User: The target is a DCD domain-containing protein from Brassica.

Target sequence: MDFSDGEQTNRASLVARYGNSSVEHHLPGYIFMCNGRTKPDCFRYRVFGIPRGGKGVVERIKPGMKLFLYDFEKRLLYGVYEATVGGKMDIEPDAFDKMYPAQVGFRIVENCYPLPESTFKSAIYENYKGGKFNQELAPHQIEECWDAEAAVRPTISDIIVREDQIFVH

Starting binder: MKKIIYLINSIFWYINNDVDSEEFEESEEELKELVEEAEANGDEEAIEAYKKKVKIVKSFMGL

Co-folded model of the target and the binder:
């Protein structure tokens, strides 16, 4: 008797997002951070960047890993992105006024509505230590953040009818 | 003022990731020097940007 009905549902969602590659849906993900000053350079150069001391972190980021961008001033999560050039120093040496040389090249997988922190915090609550959070994502956390962004609808009627999806108290 | 903002973001990244390295110490020292220069020059815009960014970073860390 086959008891994998839940796995079949998850498998169909994973195939839609990753194709038939089981390796890609087992990869960790990463949240990069930005603000209004640094966000334009991300998209101008198609790299995410962190300070030089983060060389080891970006070197663990491989092509195919899912990435998100968090604006810590607005507390909004942008996604979904995917690493295309694995992490190394100075992919784009002039990006970020040379301040963030540890970099990963990326592409846009899905241009979702930005997700408020109140929403995505529950998806990664295990990563929080006080107000700080571990920026590395487990595969199930990638799926939860992605699902939450896909559920957002912009109309007032949809918001009122689906109040539990707006995360307003 | 631009460099001050980048250094604050760098220091936040080091703190958020529990990095205690030469790069972190260099970033802290450079920020100190730039803020002292801004104070000496009466650059009120740079000083206010620094204070605002520090407040945002502390709020993010739950302080």
């Amino acid at each position: 008797m086959d008891f994998s009905d839940g796995e079949q549902t998850n498998r169909a969602s994973l195939v839609a997002r990753y194709g038939n590659s089981s390796v890609e849906h087992h990869l960790p993900g990463y949240i990069f951070m930005c603000n209004g000053r640094t966000k334009p350079d991300c998209f101008r150069y198609r790299v995410f960047g962190i300070p030089r001391g983060g060389k080891g972190v970006v070197e663990r980021i491989k092509p195919g890993m899912k990435l998100f961008l968090y604006d810590f001033e607005k507390r909004l999560l942008y996604g979904v992105y995917e690493a295309t050039v694995g992490g190394k120093m100075d992919i784009e040496p002039d990006a970020f006024d040379k301040m963030y040389p540890a970099q990963v090249g990326f592409r846009i997988v899905e241009n979702c509505y930005p997700l408020p922190e109140s929403t995505f915090k529950s998806a990664i609550y295990e990563n929080y230590k006080g107000g700080k959070f571990n920026q590395e994502l487990a595969p199930h956390q990638i799926e939860e953040c992605w699902d939450a962004e896909a559920a957002v609808r912009p109309t007032i009627s949809d918001i009122i009818v689906r109040e539990d999806q707006i995360f307003v108290h | 003022m631009k460099k001050i903002i980048y250094l604050i973001n760098s220091i936040f990244w080091y703190i958020n990731n529990d990095v205690d390295s030469e790069e972190f110490e260099e970033s802290e020292e450079e920020l100190k020097e730039l803020v002292e220069e801004a104070e000496a020059n009466g650059d009120e815009e740079a000083i206010e940007a620094y204070k605002k960014k520090v407040k945002i970073v502390k709020s993010f860390m739950g302080l």

Advisor: All structures and binding outcomes discussed here come from computation, not measurement.

User: What does swapping the binder's S to N at position 21 do?

Advisor: Predicted binding is unchanged. S21 sits in a loop with no lasting hold on the target, and asparagine only grazes the target's G53. The starting sequence remains the working design.

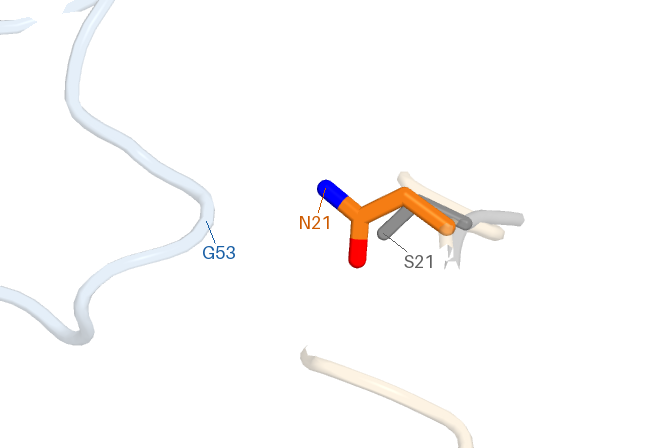
S to N at position 21 near the target's G53, with the old side chain in gray, the new one in orange and target residues in blue. Here and below, any dashes link polar atoms that lie close in one sampled model; the text goes by what most predictions agree on, which may be fewer bonds.

User: And K to R at position 52, in helix 3?

Advisor: It scores about level with the working design and is not kept. Neither positive side chain makes steady contact with the target. The binder's F12 picks up the target's F72, to no evident benefit.

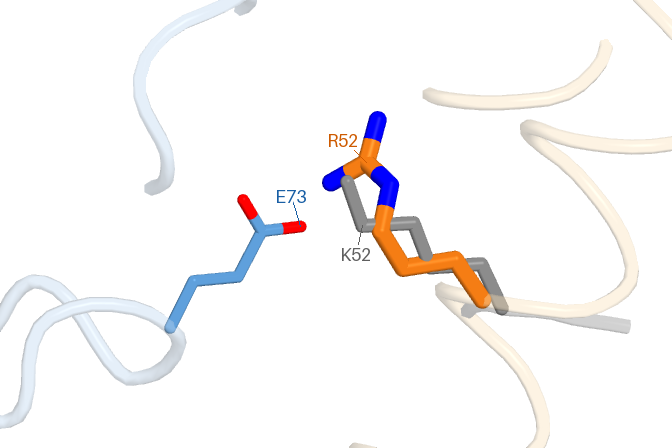
K to R at position 52, with the target's E73.

User: What about W to F at position 13, in helix 1?

Advisor: Computed binding holds steady, so W13 stays. Tryptophan rests against the target's I50, P51, G53, G54 and V57, and phenylalanine keeps all of these but G53. A smaller aromatic ring seems enough to cover this largely nonpolar patch.

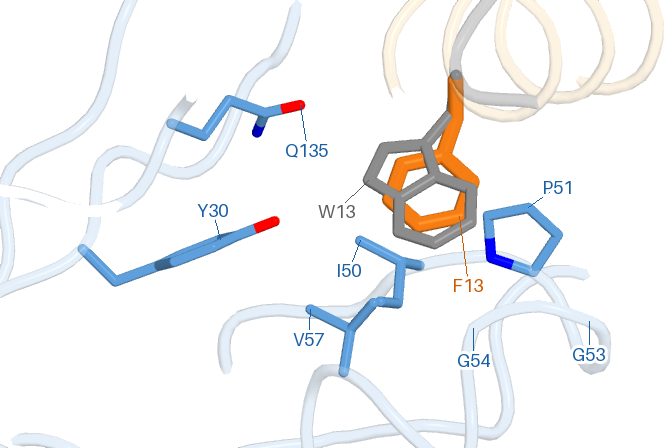
W to F at position 13, with target residues including I50, P51, G54 and V57.

User: How does S to A at position 10 fare?

Advisor: The variant ranks about the same and is set aside. Either small side chain lies against the target's P51 from helix 1, so the serine hydroxyl appears dispensable. Nearby, the binder's Y6 loses its hydrogen bond to the target's D97.

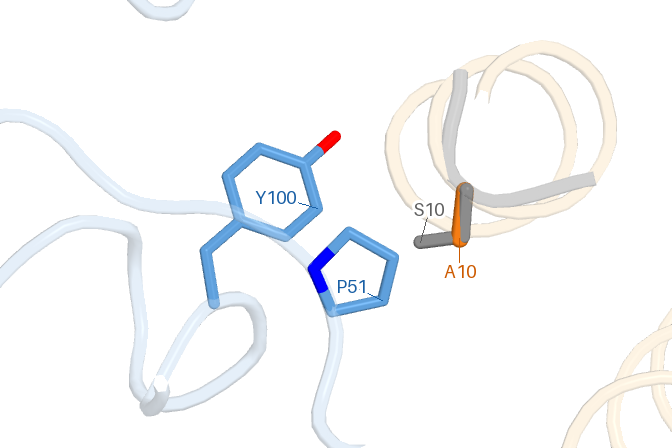
S to A at position 10, with the target's P51 and Y100.

User: What happens with K to E at position 2?

Advisor: No real change in affinity is expected, and K2 stays. At the start of helix 1, lysine forms a salt bridge with the target's D97 but lies close to the positive R37. Glutamate reverses this, pairing with R37 while approaching the negative D97. Attraction and repulsion probably offset each other either way.

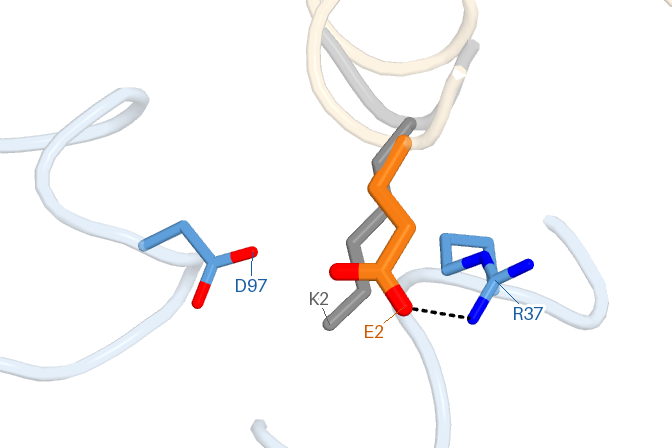
K to E at position 2, with the target's R37 and D97.

User: And K to E at position 53?

Advisor: Predicted binding is greatly improved, and this becomes the working design. From helix 3, lysine forms a salt bridge with the target's E73. Glutamate instead lies against the target's R37, forms a salt bridge with it and hydrogen-bonds to N35. A negative charge seems well suited to that polar, positive spot.

Helix 1 adjusts too. The binder's N9 trades the target's F72 for a hydrogen bond to N35, F12 meets F72, and N16 settles against F133, while Y6 loses its hydrogen bonds to D97 and Y100.

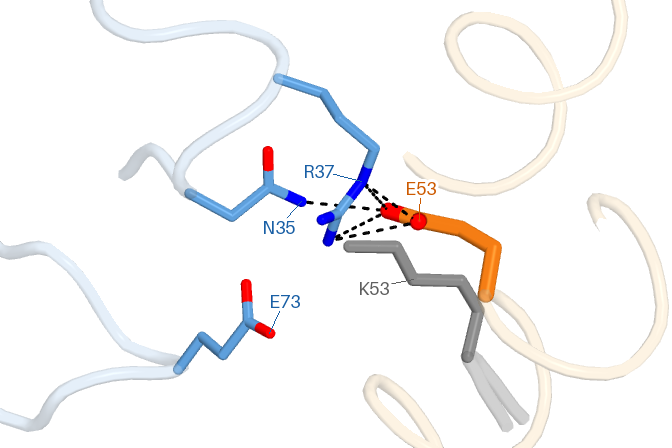
K to E at position 53, with the target's N35, R37 and E73.

User: What does W to L at position 13 do?

Advisor: Computed binding goes down sharply, so W13 is retained. Tryptophan covers the target's I50, P51, G54 and V57, whereas the leucine variant cannot be placed reliably on the target, leaving no contacts to compare. Since phenylalanine is tolerated in the starting design, the patch may need a broad, flat ring beyond simple hydrophobicity.

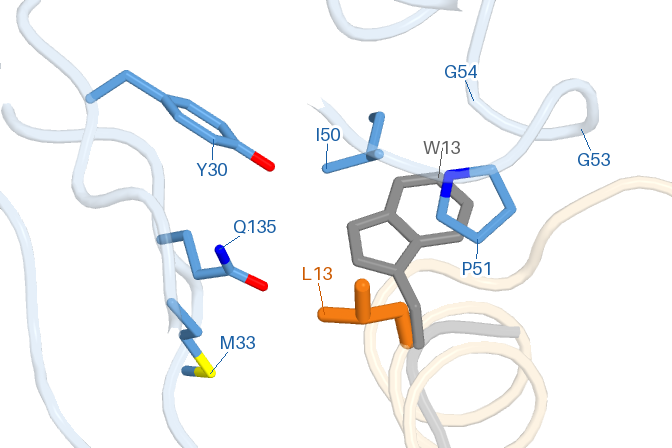
W to L at position 13, with target residues including I50, P51 and G54.

User: How about D to W at position 18?

Advisor: This scores far below the working design and is dropped. D18, in the loop after helix 1, forms a salt bridge with the target's K132. Tryptophan leans against K132 and K129 but cannot pair with their charges, and the binder's N16 slips off the target's F133. New backbone hydrogen bonds, from the binder's I15 to K132 and S59 to R75, apparently cannot compensate.

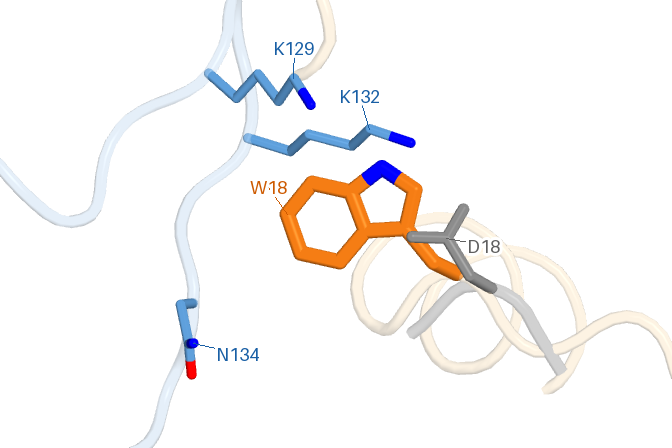
D to W at position 18, with the target's K129, K132 and N134.

User: And E to K at position 39, in helix 2?

Advisor: Predicted binding is essentially the same, and the swap is not kept. Neither residue has a steady partner on the target, which probably explains why reversing the charge matters so little.

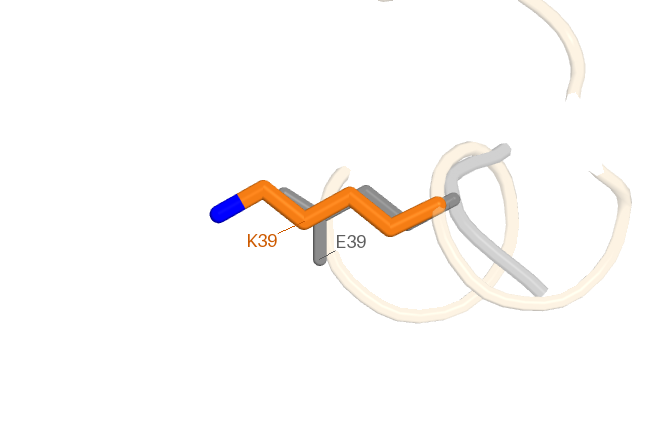
E to K at position 39, with no target residue close enough to draw.

User: What comes of F to E at position 60?

Advisor: It is expected to reduce affinity greatly, so F60 stays. From helix 3, phenylalanine nestles among the target's aromatic Y70, F72 and F133. Glutamate keeps only F72 of these and forms a salt bridge with R75. The binder's F12 also loses F72, and its E53 ends up near the target's negative E73. The new ion pair is probably a poor exchange for a ring buried among rings.

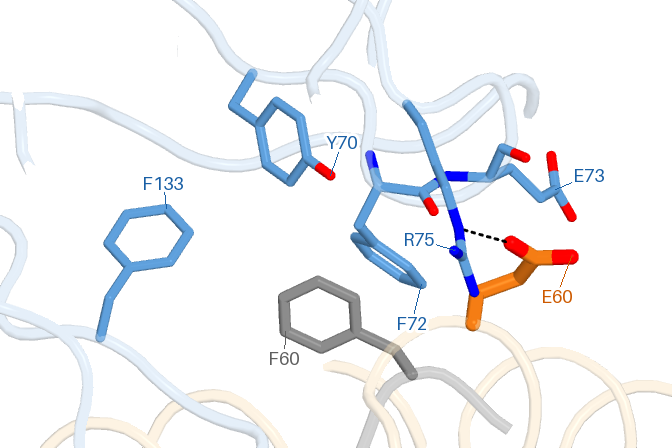
F to E at position 60, with target residues including Y70, F72, R75 and F133.

User: What about N to Q at position 16?

Advisor: The variant ranks worse and is left behind. Near the end of helix 1, asparagine touches the target's F133 and hydrogen-bonds to both its backbone and Q135. Glutamine loses these and rests against K132, while the binder's F60 loses F133 as well. The same amide on a longer arm seems to fit less well.

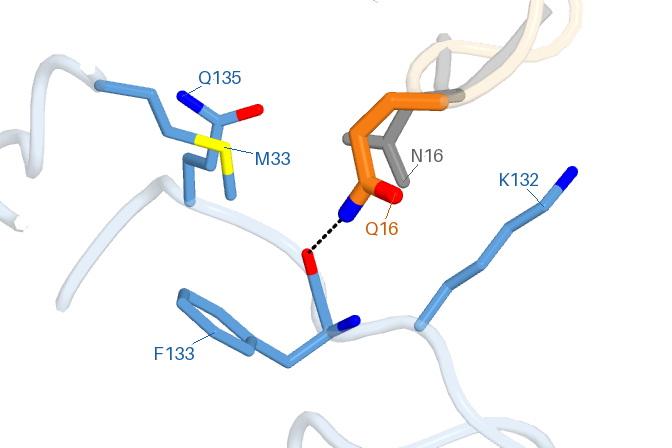
N to Q at position 16, with the target's M33, K132, F133 and Q135.

User: How does S to A at position 10 do now that the binder carries E53?

Advisor: Computed binding goes up, and the working design now carries both A10 and E53. Alanine touches the target's P51 just as serine does, and the binder's Y6 regains its backbone hydrogen bond to the target's Y100. Alanine favors helices and suits a nonpolar neighbor, but the same swap is neutral in the starting design. Any benefit thus seems to depend on context, and the contacts only partly explain it.

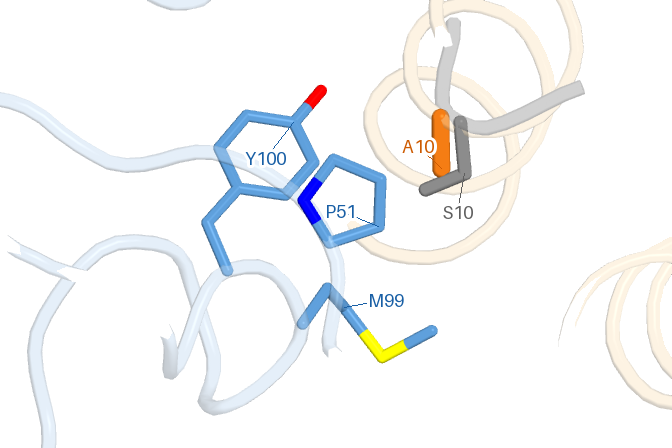
S to A at position 10, with the target's P51, M99 and Y100.

User: And N to G at position 9?

Advisor: It scores about the same, so N9 stays. In the working design this helix 1 asparagine only brushes the target's N35, T38, F72 and Y100, and glycine just skims Y100. Such light contacts appear to contribute little.

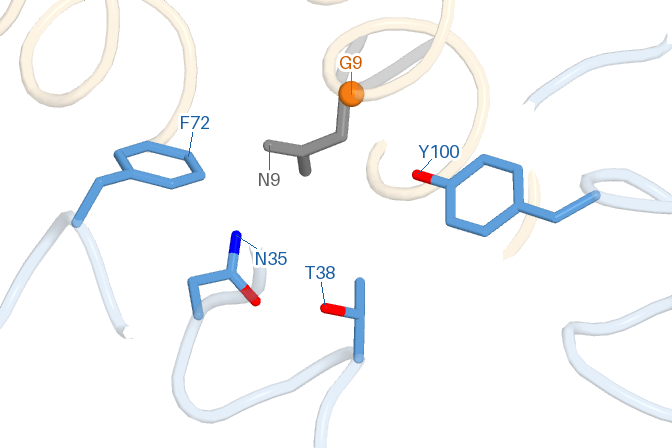
N to G at position 9, with the target's N35, T38, F72 and Y100.

User: What does Y to I at position 14 do?

Advisor: Predicted binding is strongly reduced, and Y14 is retained. This helix 1 tyrosine lies over the target's P51 and G53 and hydrogen-bonds to the G53 backbone. Isoleucine reaches only P51. The binder's F12 also loses the target's M33 and F72, and W13 loses V57. Although the binder's E23 gains hydrogen bonds to the backbone of R52 and G53, and N16 to K132, the tyrosine seems important for seating the helix.

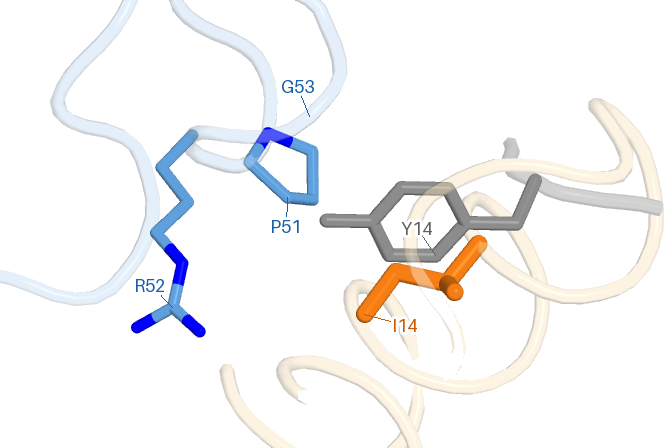
Y to I at position 14, with the target's P51, R52 and G53.

User: How about E to D at position 23?

Advisor: The variant ranks no better or worse and is not adopted. Both acidic side chains reach from helix 2 to the target's R52 and G53, so the shorter one appears to serve equally well.

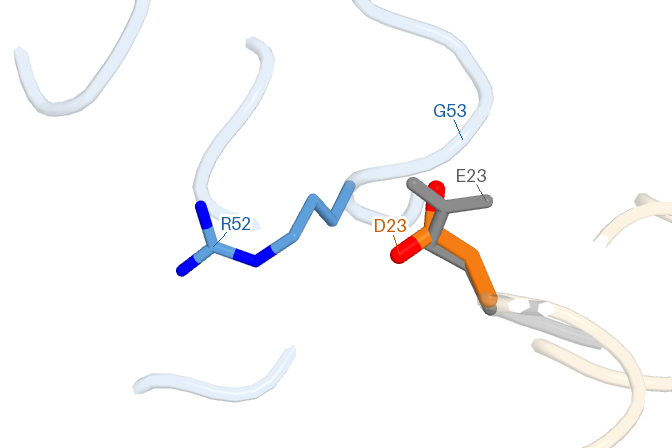
E to D at position 23, with the target's R52 and G53.

User: And W to E at position 13?

Advisor: It ranks far worse, so W13 remains. In the working design, tryptophan covers the target's I50, P51, G54 and V57 and hydrogen-bonds to Q135. With glutamate, no trustworthy binding arrangement emerges. A charge is probably unwelcome on this nonpolar surface, and glutamate, like leucine, lacks the ring that tryptophan and phenylalanine share.

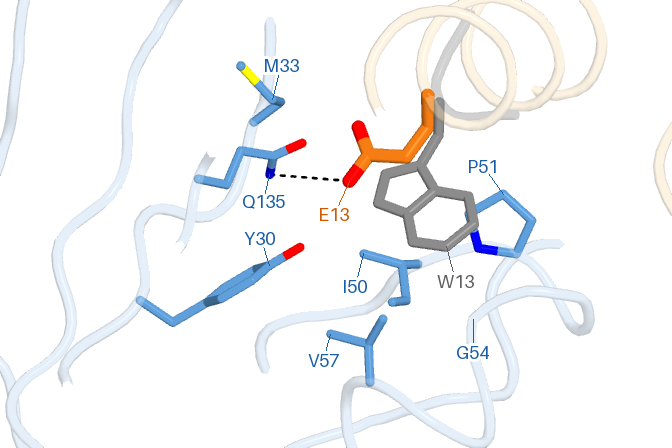
W to E at position 13, with target residues including I50, P51, V57 and Q135.

User: What does N to Q at position 16 do with A10 in place?

Advisor: Computed binding goes down again, and N16 stays. This time glutamine keeps the hydrogen bond to the target's F133 backbone and touches M33 and K132. It still gives up asparagine's snug contact with F133 and its bond to Q135, which suggests these are what the shorter side chain offers. The binder's W13 also loses its bond to Q135, and F60 loses the target's R75.

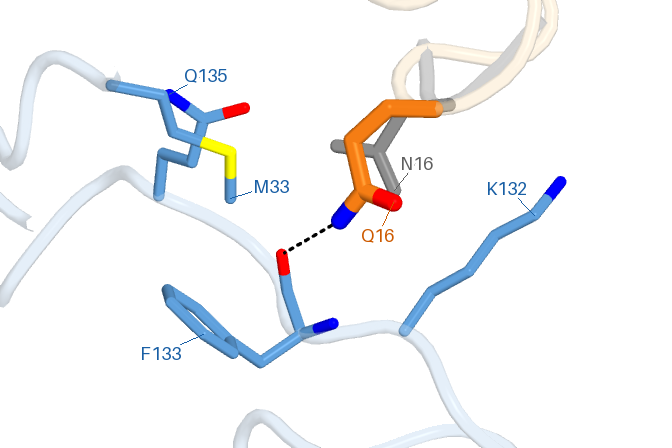
N to Q at position 16, with the target's M33, K132, F133 and Q135.

User: What about Y to I at position 6?

Advisor: A large drop in affinity is expected, so Y6 is kept. From helix 1, tyrosine touches the target's T38, F96, D97, M99 and Y100. Isoleucine preserves most of this, including the backbone hydrogen bond to Y100, but misses T38. The binder's E53 also packs less closely with the target's R37, and F60 loses R75, while K2 gains a salt bridge with D97. The larger ring may fill the site better, though these modest changes do not fully explain so big a loss.

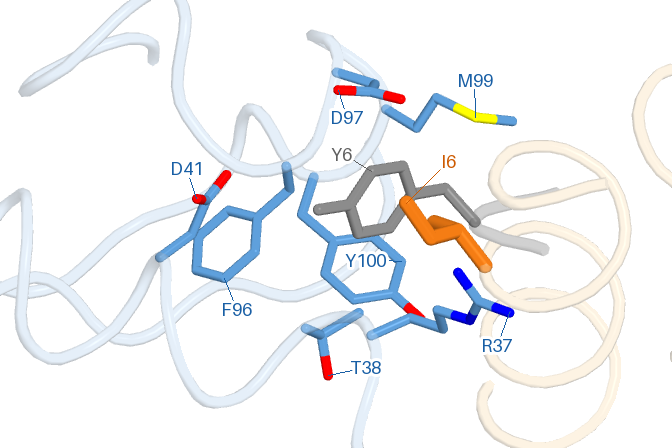
Y to I at position 6, with target residues including T38, F96, D97, M99 and Y100.

User: Which design comes out best overall?

Advisor: The one combining K to E at position 53 with S to A at position 10. It scores far above the start, and its modelled interface is confident.

Final binder: MKKIIYLINAIFWYINNDVDSEEFEESEEELKELVEEAEANGDEEAIEAYKKEVKIVKSFMGL

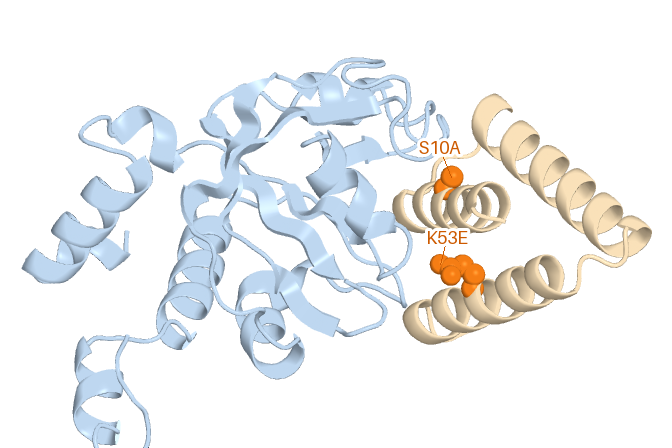
The final complex, with the target in pale blue, the binder in pale orange and side chains that differ from the start as orange spheres.

User: So what does this target want from a binder?

Advisor: The predictions favor aromatic anchors on helices 1 and 3. The binder's Y6 sits by the target's T38, F96 and Y100, W13 covers I50, P51 and V57, Y14 lies over P51 and G53, and F60 meets Y70 and F72. Phenylalanine can stand in at position 13, at least in the starting design.

Around these anchors, they favor well-matched polar groups: glutamate at binder position 53 for the target's R37 and N35, aspartate at 18 for K132, and asparagine at 16 for F133 and Q135. Alanine at 10, against the target's P51, helps once E53 is present. The swaps tried at binder positions 2, 9, 21, 23, 39 and 52 make little difference.

The predictions argue against replacing the anchoring rings with branched aliphatic or acidic side chains, lengthening N16 to glutamine, or trading the charge of D18 for bulk.